# Designing a minibinder for ferrous iron transport protein A

The target is ferrous iron transport protein A from Clostridia.

Target sequence: MVDNDFHIYIKGDGHMNILDLKSGEMGFIKDINGDKKLSKRLLALGCIEGTSVTVKTSAPLGDPIIINVRGFDLAIRKKDAKNITLKED

Starting binder sequence: SIEEIVRRVVEAVQKLKESGLSEKEREYVLRTAIAVARSLQNPRLAAQNLDVLIDKLEEEAEEANQ

In silico complex, binder last:
Amino acid sequence: MVDNDFHIYIKGDGHMNILDLKSGEMGFIKDINGDKKLSKRLLALGCIEGTSVTVKTSAPLGDPIIINVRGFDLAIRKKDAKNITLKED
Amino acid sequence: SIEEIVRRVVEAVQKLKESGLSEKEREYVLRTAIAVARSLQNPRLAAQNLDVLIDKLEEEAEEANQ
Repeated sequence: MVDNDFHIYIKGDGHMNILDLKSGEMGFIKDINGDKKLSKRLLALGCIEGTSVTVKTSAPLGDPIIINVRGFDLAIRKKDAKNITLKED
Repeated sequence: SIEEIVRRVVEAVQKLKESGLSEKEREYVLRTAIAVARSLQNPRLAAQNLDVLIDKLEEEAEEANQ
């Protein structure tokens, strides 16, 4: 547990989503809150809670962004990527 | 078919090169095209990735016509 002196390291107020990852950074999927189309794409590739995801594109220039999950490169629109939440650790 | 997917990727990239995009925008498009090419071992995935790229390009074209 961290005290208030370290609150700048903790982004606990907002849930992290894929857009919070920079190019080359990895996270683990917590939830997919998007529409059925997004959920079906990810489920078809075996992507569930706990699946690792890596962002491959340079962050702010791109829509869509490219992520890698289970060895597959996926193009995801930013409006969809914000609905894929990540585990905080 | 895979041949159609490849042709559409090539056309999209060529169109963007001719559009006068910045160097950063061209790099982004190239990375996206490479991701589509890498997914060719899964044609359904390749088609989905290409559709996402085309949707973005169409959105940008519509904004430019405003």

All structures and binding outcomes here are computed predictions, not measurements.

## Design 1: lysine in place of Tyr28, glutamine in place of Lys56

The starting binder is the baseline. Its Tyr28 touches target Thr57 and hydrogen-bonds to the target's Pro64 backbone, while its Lys56 lies against target Asp63, Pro64 and Arg77, salt-bridging to the aspartate. Are these predicted to be gain-of-affinity substitutions?

No, they reduce predicted affinity. The binder cannot be placed reliably, perhaps because an aromatic ring and a charge pair disappear together.

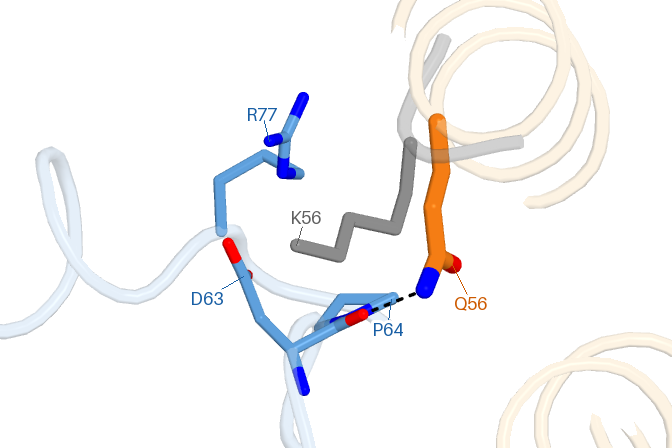
Glutamine (orange) in place of binder Lys56 (gray), with target Asp63, Pro64 and Arg77 (blue). Each close-up shows one of several predicted models, with close polar atoms joined by dashes; some don't hold up in repeat predictions, and the text doesn't count them.

## Design 2: serine in place of Ala35, tyrosine in place of Val52

Binder Ala35 grazes target Asp73, and binder Val52 nestles against target Pro64, Ala75 and Arg77. What is the call: keep, cut, or indifferent?

Cut; predicted binding worsens. No dependable bound arrangement emerges, and tyrosine may be too large for valine's space.

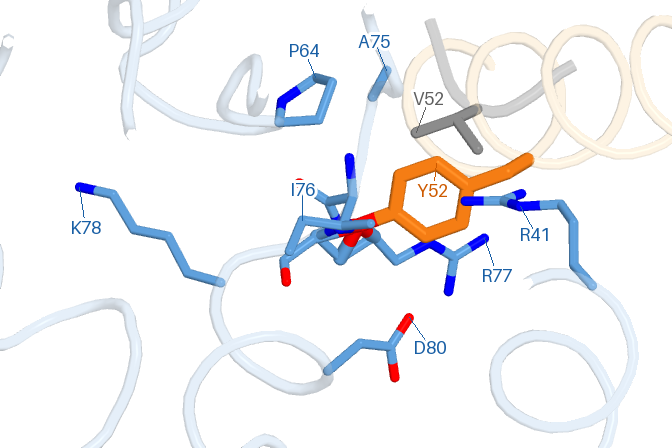
Tyrosine in place of binder Val52, with target residues including Pro64, Ala75 and Arg77.

## Design 3: phenylalanine in place of Arg31, proline in place of Gln41

Neither Arg31, on the binder's second helix, nor Gln41, in the following loop, steadily contacts the target. Does replacing them reduce the binder's modelled hold?

No, the predicted hold becomes far firmer, making this the baseline. Phe31 lies across target Thr57, Ser58, Ala59, Pro60 and Ile66. Binder Lys24 and Glu27 now reach target Pro60, and binder Leu53 meets target Ala75. The ring probably covers nonpolar surface, though Pro41 could contribute without contact by stiffening the loop.

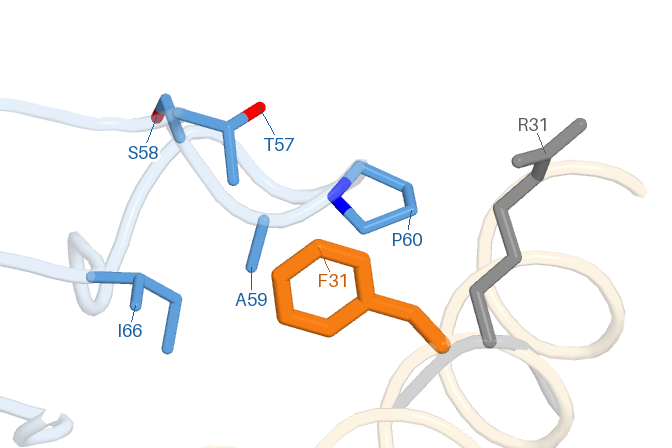
Phenylalanine in place of binder Arg31, with target Thr57 through Pro60 and Ile66, the old binder overlaid on the new pose.

## Design 4: threonine in place of Glu27, phenylalanine in place of Tyr28

Binder Glu27 touches target Pro60, and binder Tyr28 rests on target Ala59, Leu61 and Pro64. Is this variant expected to bind less well than the baseline?

Yes, weaker binding is predicted. Both replacements keep those partners, but binder Lys24 loses target Pro60 and binder Leu45 loses target Leu74, suggesting a shift in seating.

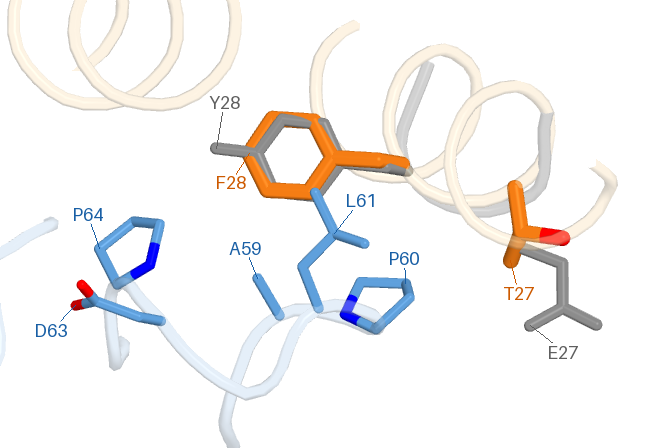
Threonine and phenylalanine in place of binder Glu27 and Tyr28, with target Ala59, Pro60, Leu61, Asp63 and Pro64.

## Design 5: threonine in place of Asn49, alanine in place of Lys56

On the binder's third helix, Asn49 hydrogen-bonds to the backbone of target Asp73 and Ala75. Binder Lys56 touches target Asp63, Pro64 and Arg77. Which direction does predicted binding move?

Sharply downward, leaving the binder's placement uncertain. The shorter side chains probably cannot reach the same partners.

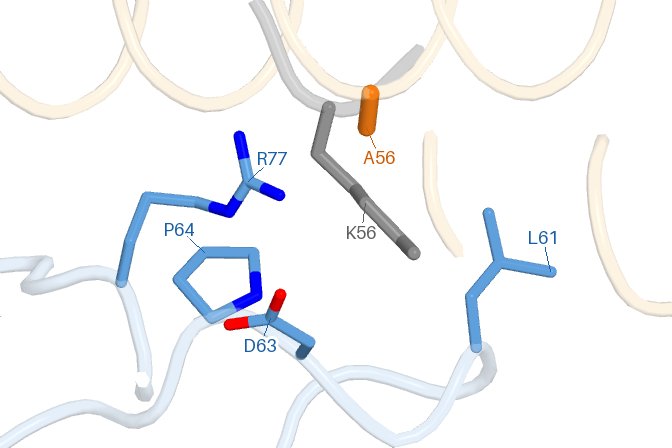
Alanine in place of binder Lys56, overlaid on the earlier pose, with target Leu61, Asp63, Pro64 and Arg77.

## Design 6: methionine in place of Leu45, isoleucine in place of Leu53

Binder Leu45 sits against target Phe72 and Leu74, and binder Leu53 against target Pro64 and Ala75. Do these substitutions bring a gain in computed affinity?

No, predicted affinity falls greatly. Met45 trades target Leu74 for the target's own Leu45, Ile53 loses target Pro64, and binder Phe31 loses target Pro60. Binder Gln48 and Asn49 gain hydrogen bonds to target Arg41, but nonpolar fit seems to matter more.

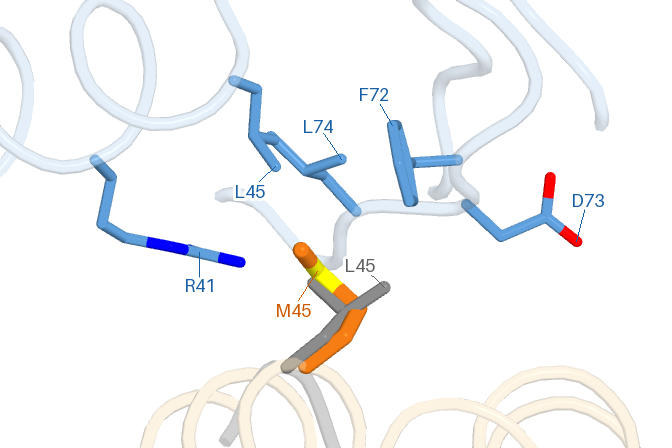
Methionine in place of binder Leu45, with target Arg41, Leu45, Phe72, Asp73 and Leu74.

## Design 7: valine in place of Tyr28, glutamate in place of Gln48

Binder Tyr28 covers target Ala59, Leu61 and Pro64, while binder Gln48 only brushes target Arg41. Keep, cut, or indifferent?

Cut; modelled binding worsens, although Glu48 forms a salt bridge with target Arg41. Val28 touches only target Asp63 and Pro64, and binder Phe31 loses target Ile66. Poorer coverage of the target's loop may outweigh the charge pair.

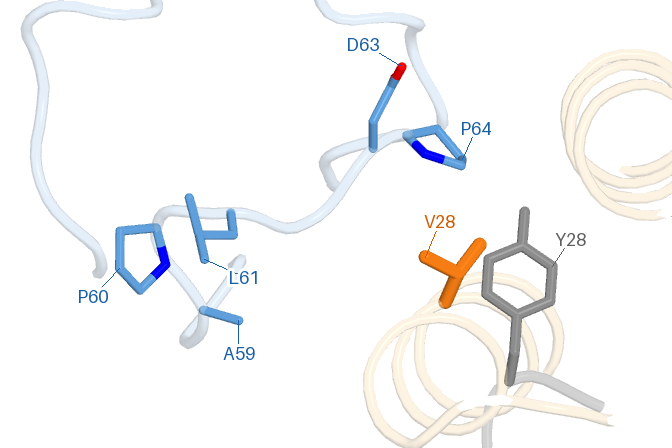
Valine in place of binder Tyr28, with target Ala59, Pro60, Leu61, Asp63 and Pro64.

## Design 8: methionine in place of Glu27, histidine in place of Leu45

Binder Glu27 meets target Pro60, and binder Leu45 meets target Phe72 and Leu74. Do these substitutions loosen the modelled hold?

Yes, the predicted hold is much reduced. Met27 finds no lasting partner, and binder Phe31 slips off target Ser58 and Ala59. Like methionine before it, His45 touches target Leu45 and Phe72 but misses Leu74, suggesting that leucine's shape suits this spot.

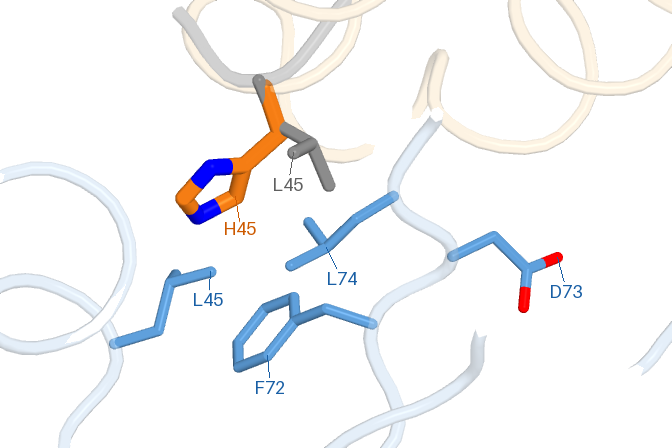
Histidine in place of binder Leu45, with target Leu45, Phe72, Asp73 and Leu74.

## Design 9: lysine in place of Ala47

Ala47, on the binder's third helix, has no regular target partner. Would this variant be expected to bind less well than the baseline?

Yes, weaker binding is predicted. Lys47 has no partner either, yet binder Lys24, Val52 and Leu53 lose target Pro60, Ile76 and Ala75, respectively. The effect appears indirect, possibly through altered helix packing.

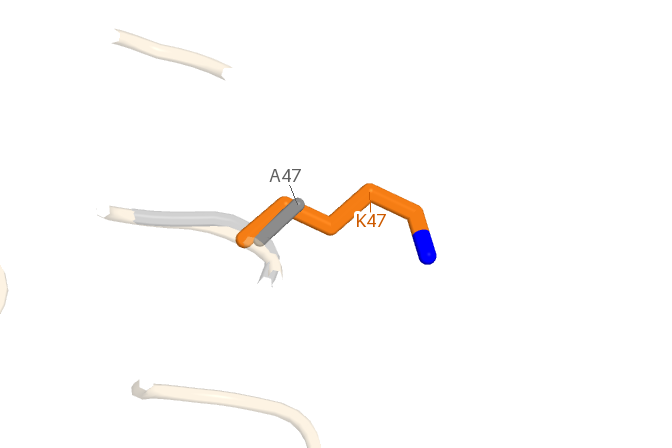
Lysine in place of binder Ala47, with no target residue near enough to draw.

## Design 10: alanine in place of Glu25, glutamate in place of Arg44

Glu25 and Arg44, on the binder's second and third helices, make no sustained target contact. Which way does predicted binding move?

Upward, and this becomes the baseline. Neither replacement engages the target, but binder Gln48 and Asn49 gain hydrogen bonds to target Arg41. Reversing the charge at position 44 might favor that arginine's approach, and alanine might stabilize its helix. The contacts alone do not settle it, since design 6 gains the same bonds.

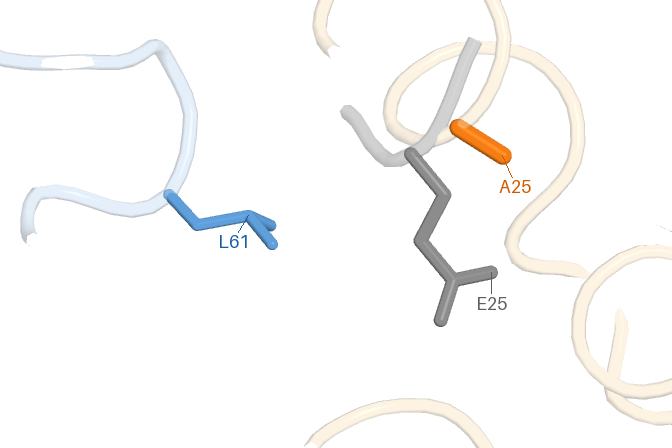
Alanine in place of binder Glu25, with target Leu61.

## Design 11: tryptophan in place of Lys24, aspartate in place of Gln48

Binder Lys24 now touches target Leu61, and binder Gln48 hydrogen-bonds to target Arg41. Is this predicted to be a gain-of-affinity pair?

No, predicted affinity is about unchanged, so the baseline stays. Trp24 lies against target Pro60 and Leu61 and hydrogen-bonds to the proline's backbone, while the shorter Asp48 scarcely reaches target Arg41. Gain and loss may cancel.

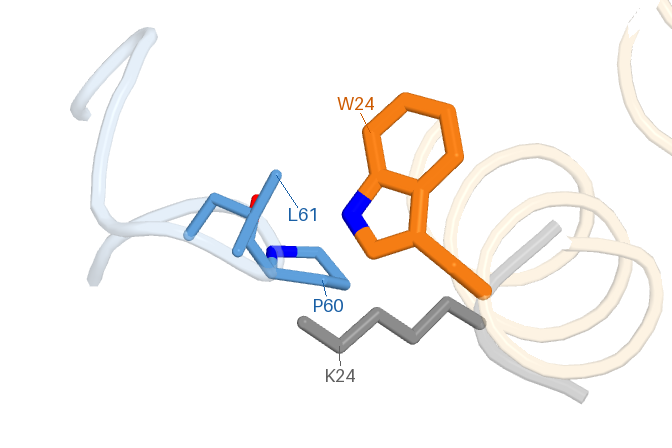
Tryptophan in place of binder Lys24, with target Pro60 and Leu61.

## Design 12: valine in place of Ala35

Ala35, one turn beyond Phe31 on the binder's second helix, just grazes target Ile66. Your call: keep, cut, or indifferent?

Keep; predicted binding improves, giving a new baseline. Val35 settles against target Ile66, although binder Lys56 loses touch with target Leu61. Valine's extra methyl groups probably fill a gap beside the nonpolar isoleucine.

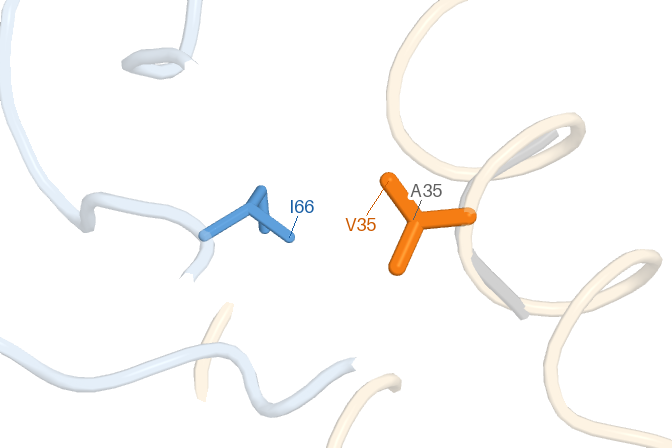
Valine in place of binder Ala35, with target Ile66.

## Design 13: asparagine in place of Gln48, isoleucine in place of Asn49

Both original residues hydrogen-bond to target Arg41, and binder Asn49 also bonds to the backbone of target Asp73 and Ala75. Does replacing them weaken the predicted hold?

Yes, the computed hold is far weaker, with no trustworthy placement. Isoleucine's side chain cannot hydrogen-bond and Asn48 has less reach, so the polar network probably unravels.

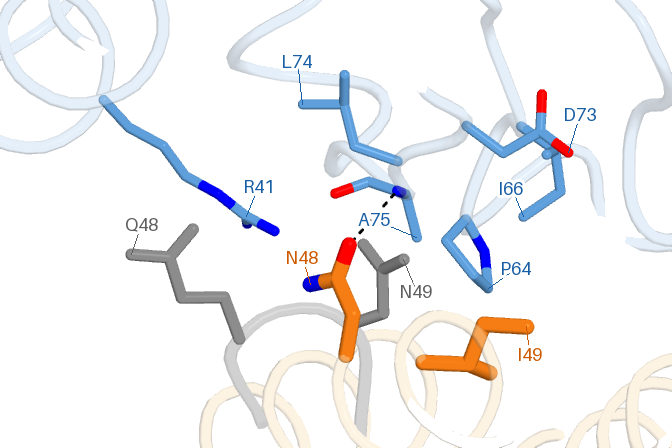
Asparagine and isoleucine in place of binder Gln48 and Asn49, with target residues including Arg41, Asp73 and Ala75.

## Design 14: methionine in place of Glu27, isoleucine in place of Leu57

Binder Glu27 rests on target Pro60, and binder Leu57 skims target Leu61. Is binding expected to be poorer than the baseline's?

Yes, poorer binding is expected. Met27 keeps target Pro60, Ile57 has no consistent partner, and binder Val52 gains target Ile76. These small changes do not explain the decline.

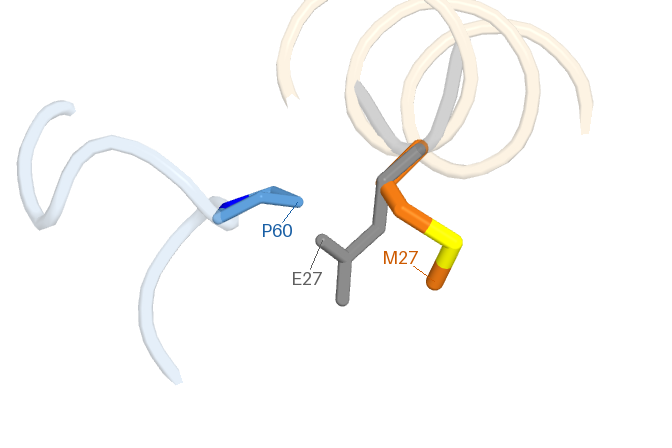
Methionine in place of binder Glu27, with target Pro60.

## Design 15: aspartate in place of Glu27, isoleucine in place of Asn42

Binder Glu27 touches target Pro60, while Asn42, in the binder's loop, brushes target Leu45 and Phe72. Where does predicted binding move?

Nowhere; it stays roughly flat, and the baseline stands. Asp27 retains target Pro60, and Ile42 leans on target Phe72. A shorter acid seems tolerated, though opposing effects could be hidden.

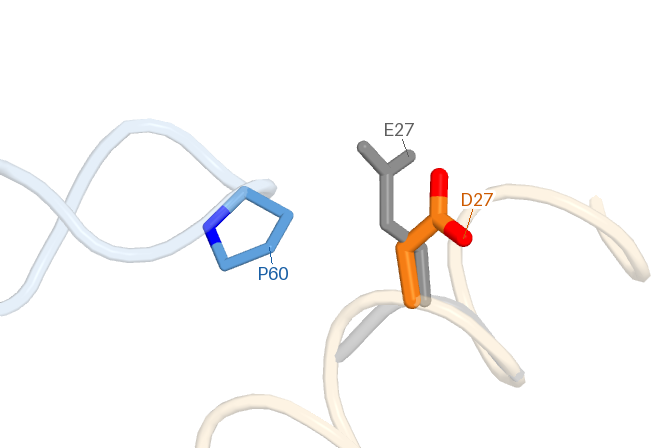
Aspartate in place of binder Glu27, with target Pro60.

## Design 16: tyrosine in place of Leu45, phenylalanine in place of Asn49

Binder Leu45 contacts target Phe72 and Leu74, and binder Asn49 hydrogen-bonds to target Arg41, Asp73 and Ala75. Do aromatic substitutions here raise computed affinity?

No, predicted affinity drops steeply, and the bound arrangement is uncertain. The rings may crowd the target's strand, and phenylalanine cannot supply asparagine's hydrogen bonds.

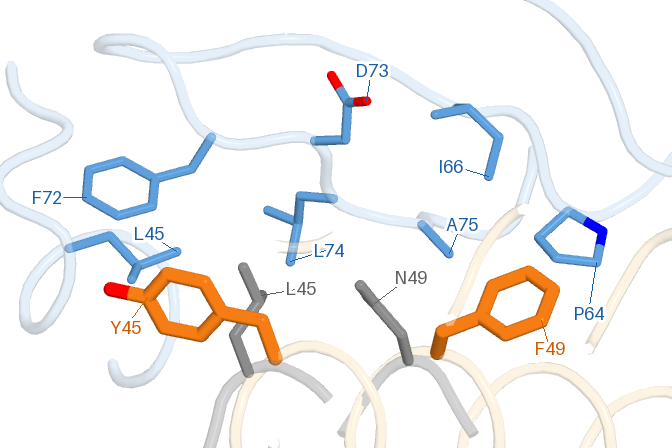
Tyrosine and phenylalanine in place of binder Leu45 and Asn49, with target residues including Phe72 through Ala75.

## The best design

Design 12 is best overall and is predicted to bind far better than the start. It carries the substituted residues Ala25, Phe31, Val35, Pro41 and Glu44.

Final sequence: SIEEIVRRVVEAVQKLKESGLSEKAREYVLFTAIVVARSLPNPELAAQNLDVLIDKLEEEAEEANQ

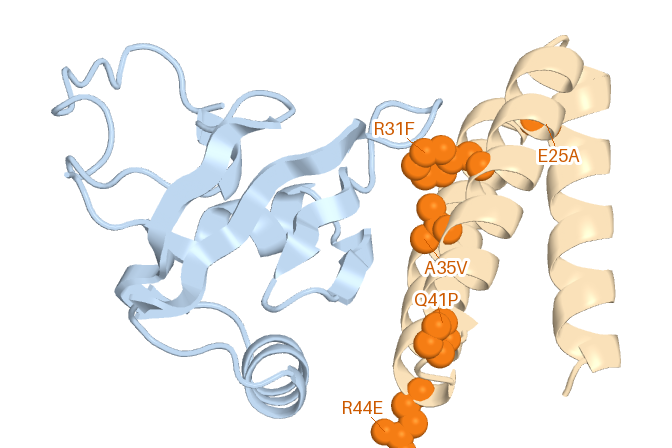
The final complex, with the target pale blue, the binder pale orange and the substituted side chains as orange spheres.

## What this target wants from a binder

On the binder's second helix, the predictions favor aromatic and nonpolar coverage: Tyr28 over target Ala59 through Leu61, Phe31 across target Thr57 through Pro60, and both Phe31 and Val35 against target Ile66. Of the retained substitutions, only valine's benefit is isolated.

On the third helix, they favor leucines at 45 and 53 and compact Val52, facing target Phe72, Leu74, Ala75 and Pro64. Binder Asn49 supplies hydrogen bonds to the target's backbone and joins binder Gln48 at target Arg41. Binder Lys56 and Glu59 complement the charges of target Asp63 and Arg77, respectively.

The predictions discourage replacing binder Asn49, Leu45 or Tyr28, or enlarging Val52, although that evidence comes from paired substitutions. They also disfavor lysine at binder position 47, despite its lack of target contact, and trading close nonpolar fit for an extra hydrogen bond or salt bridge.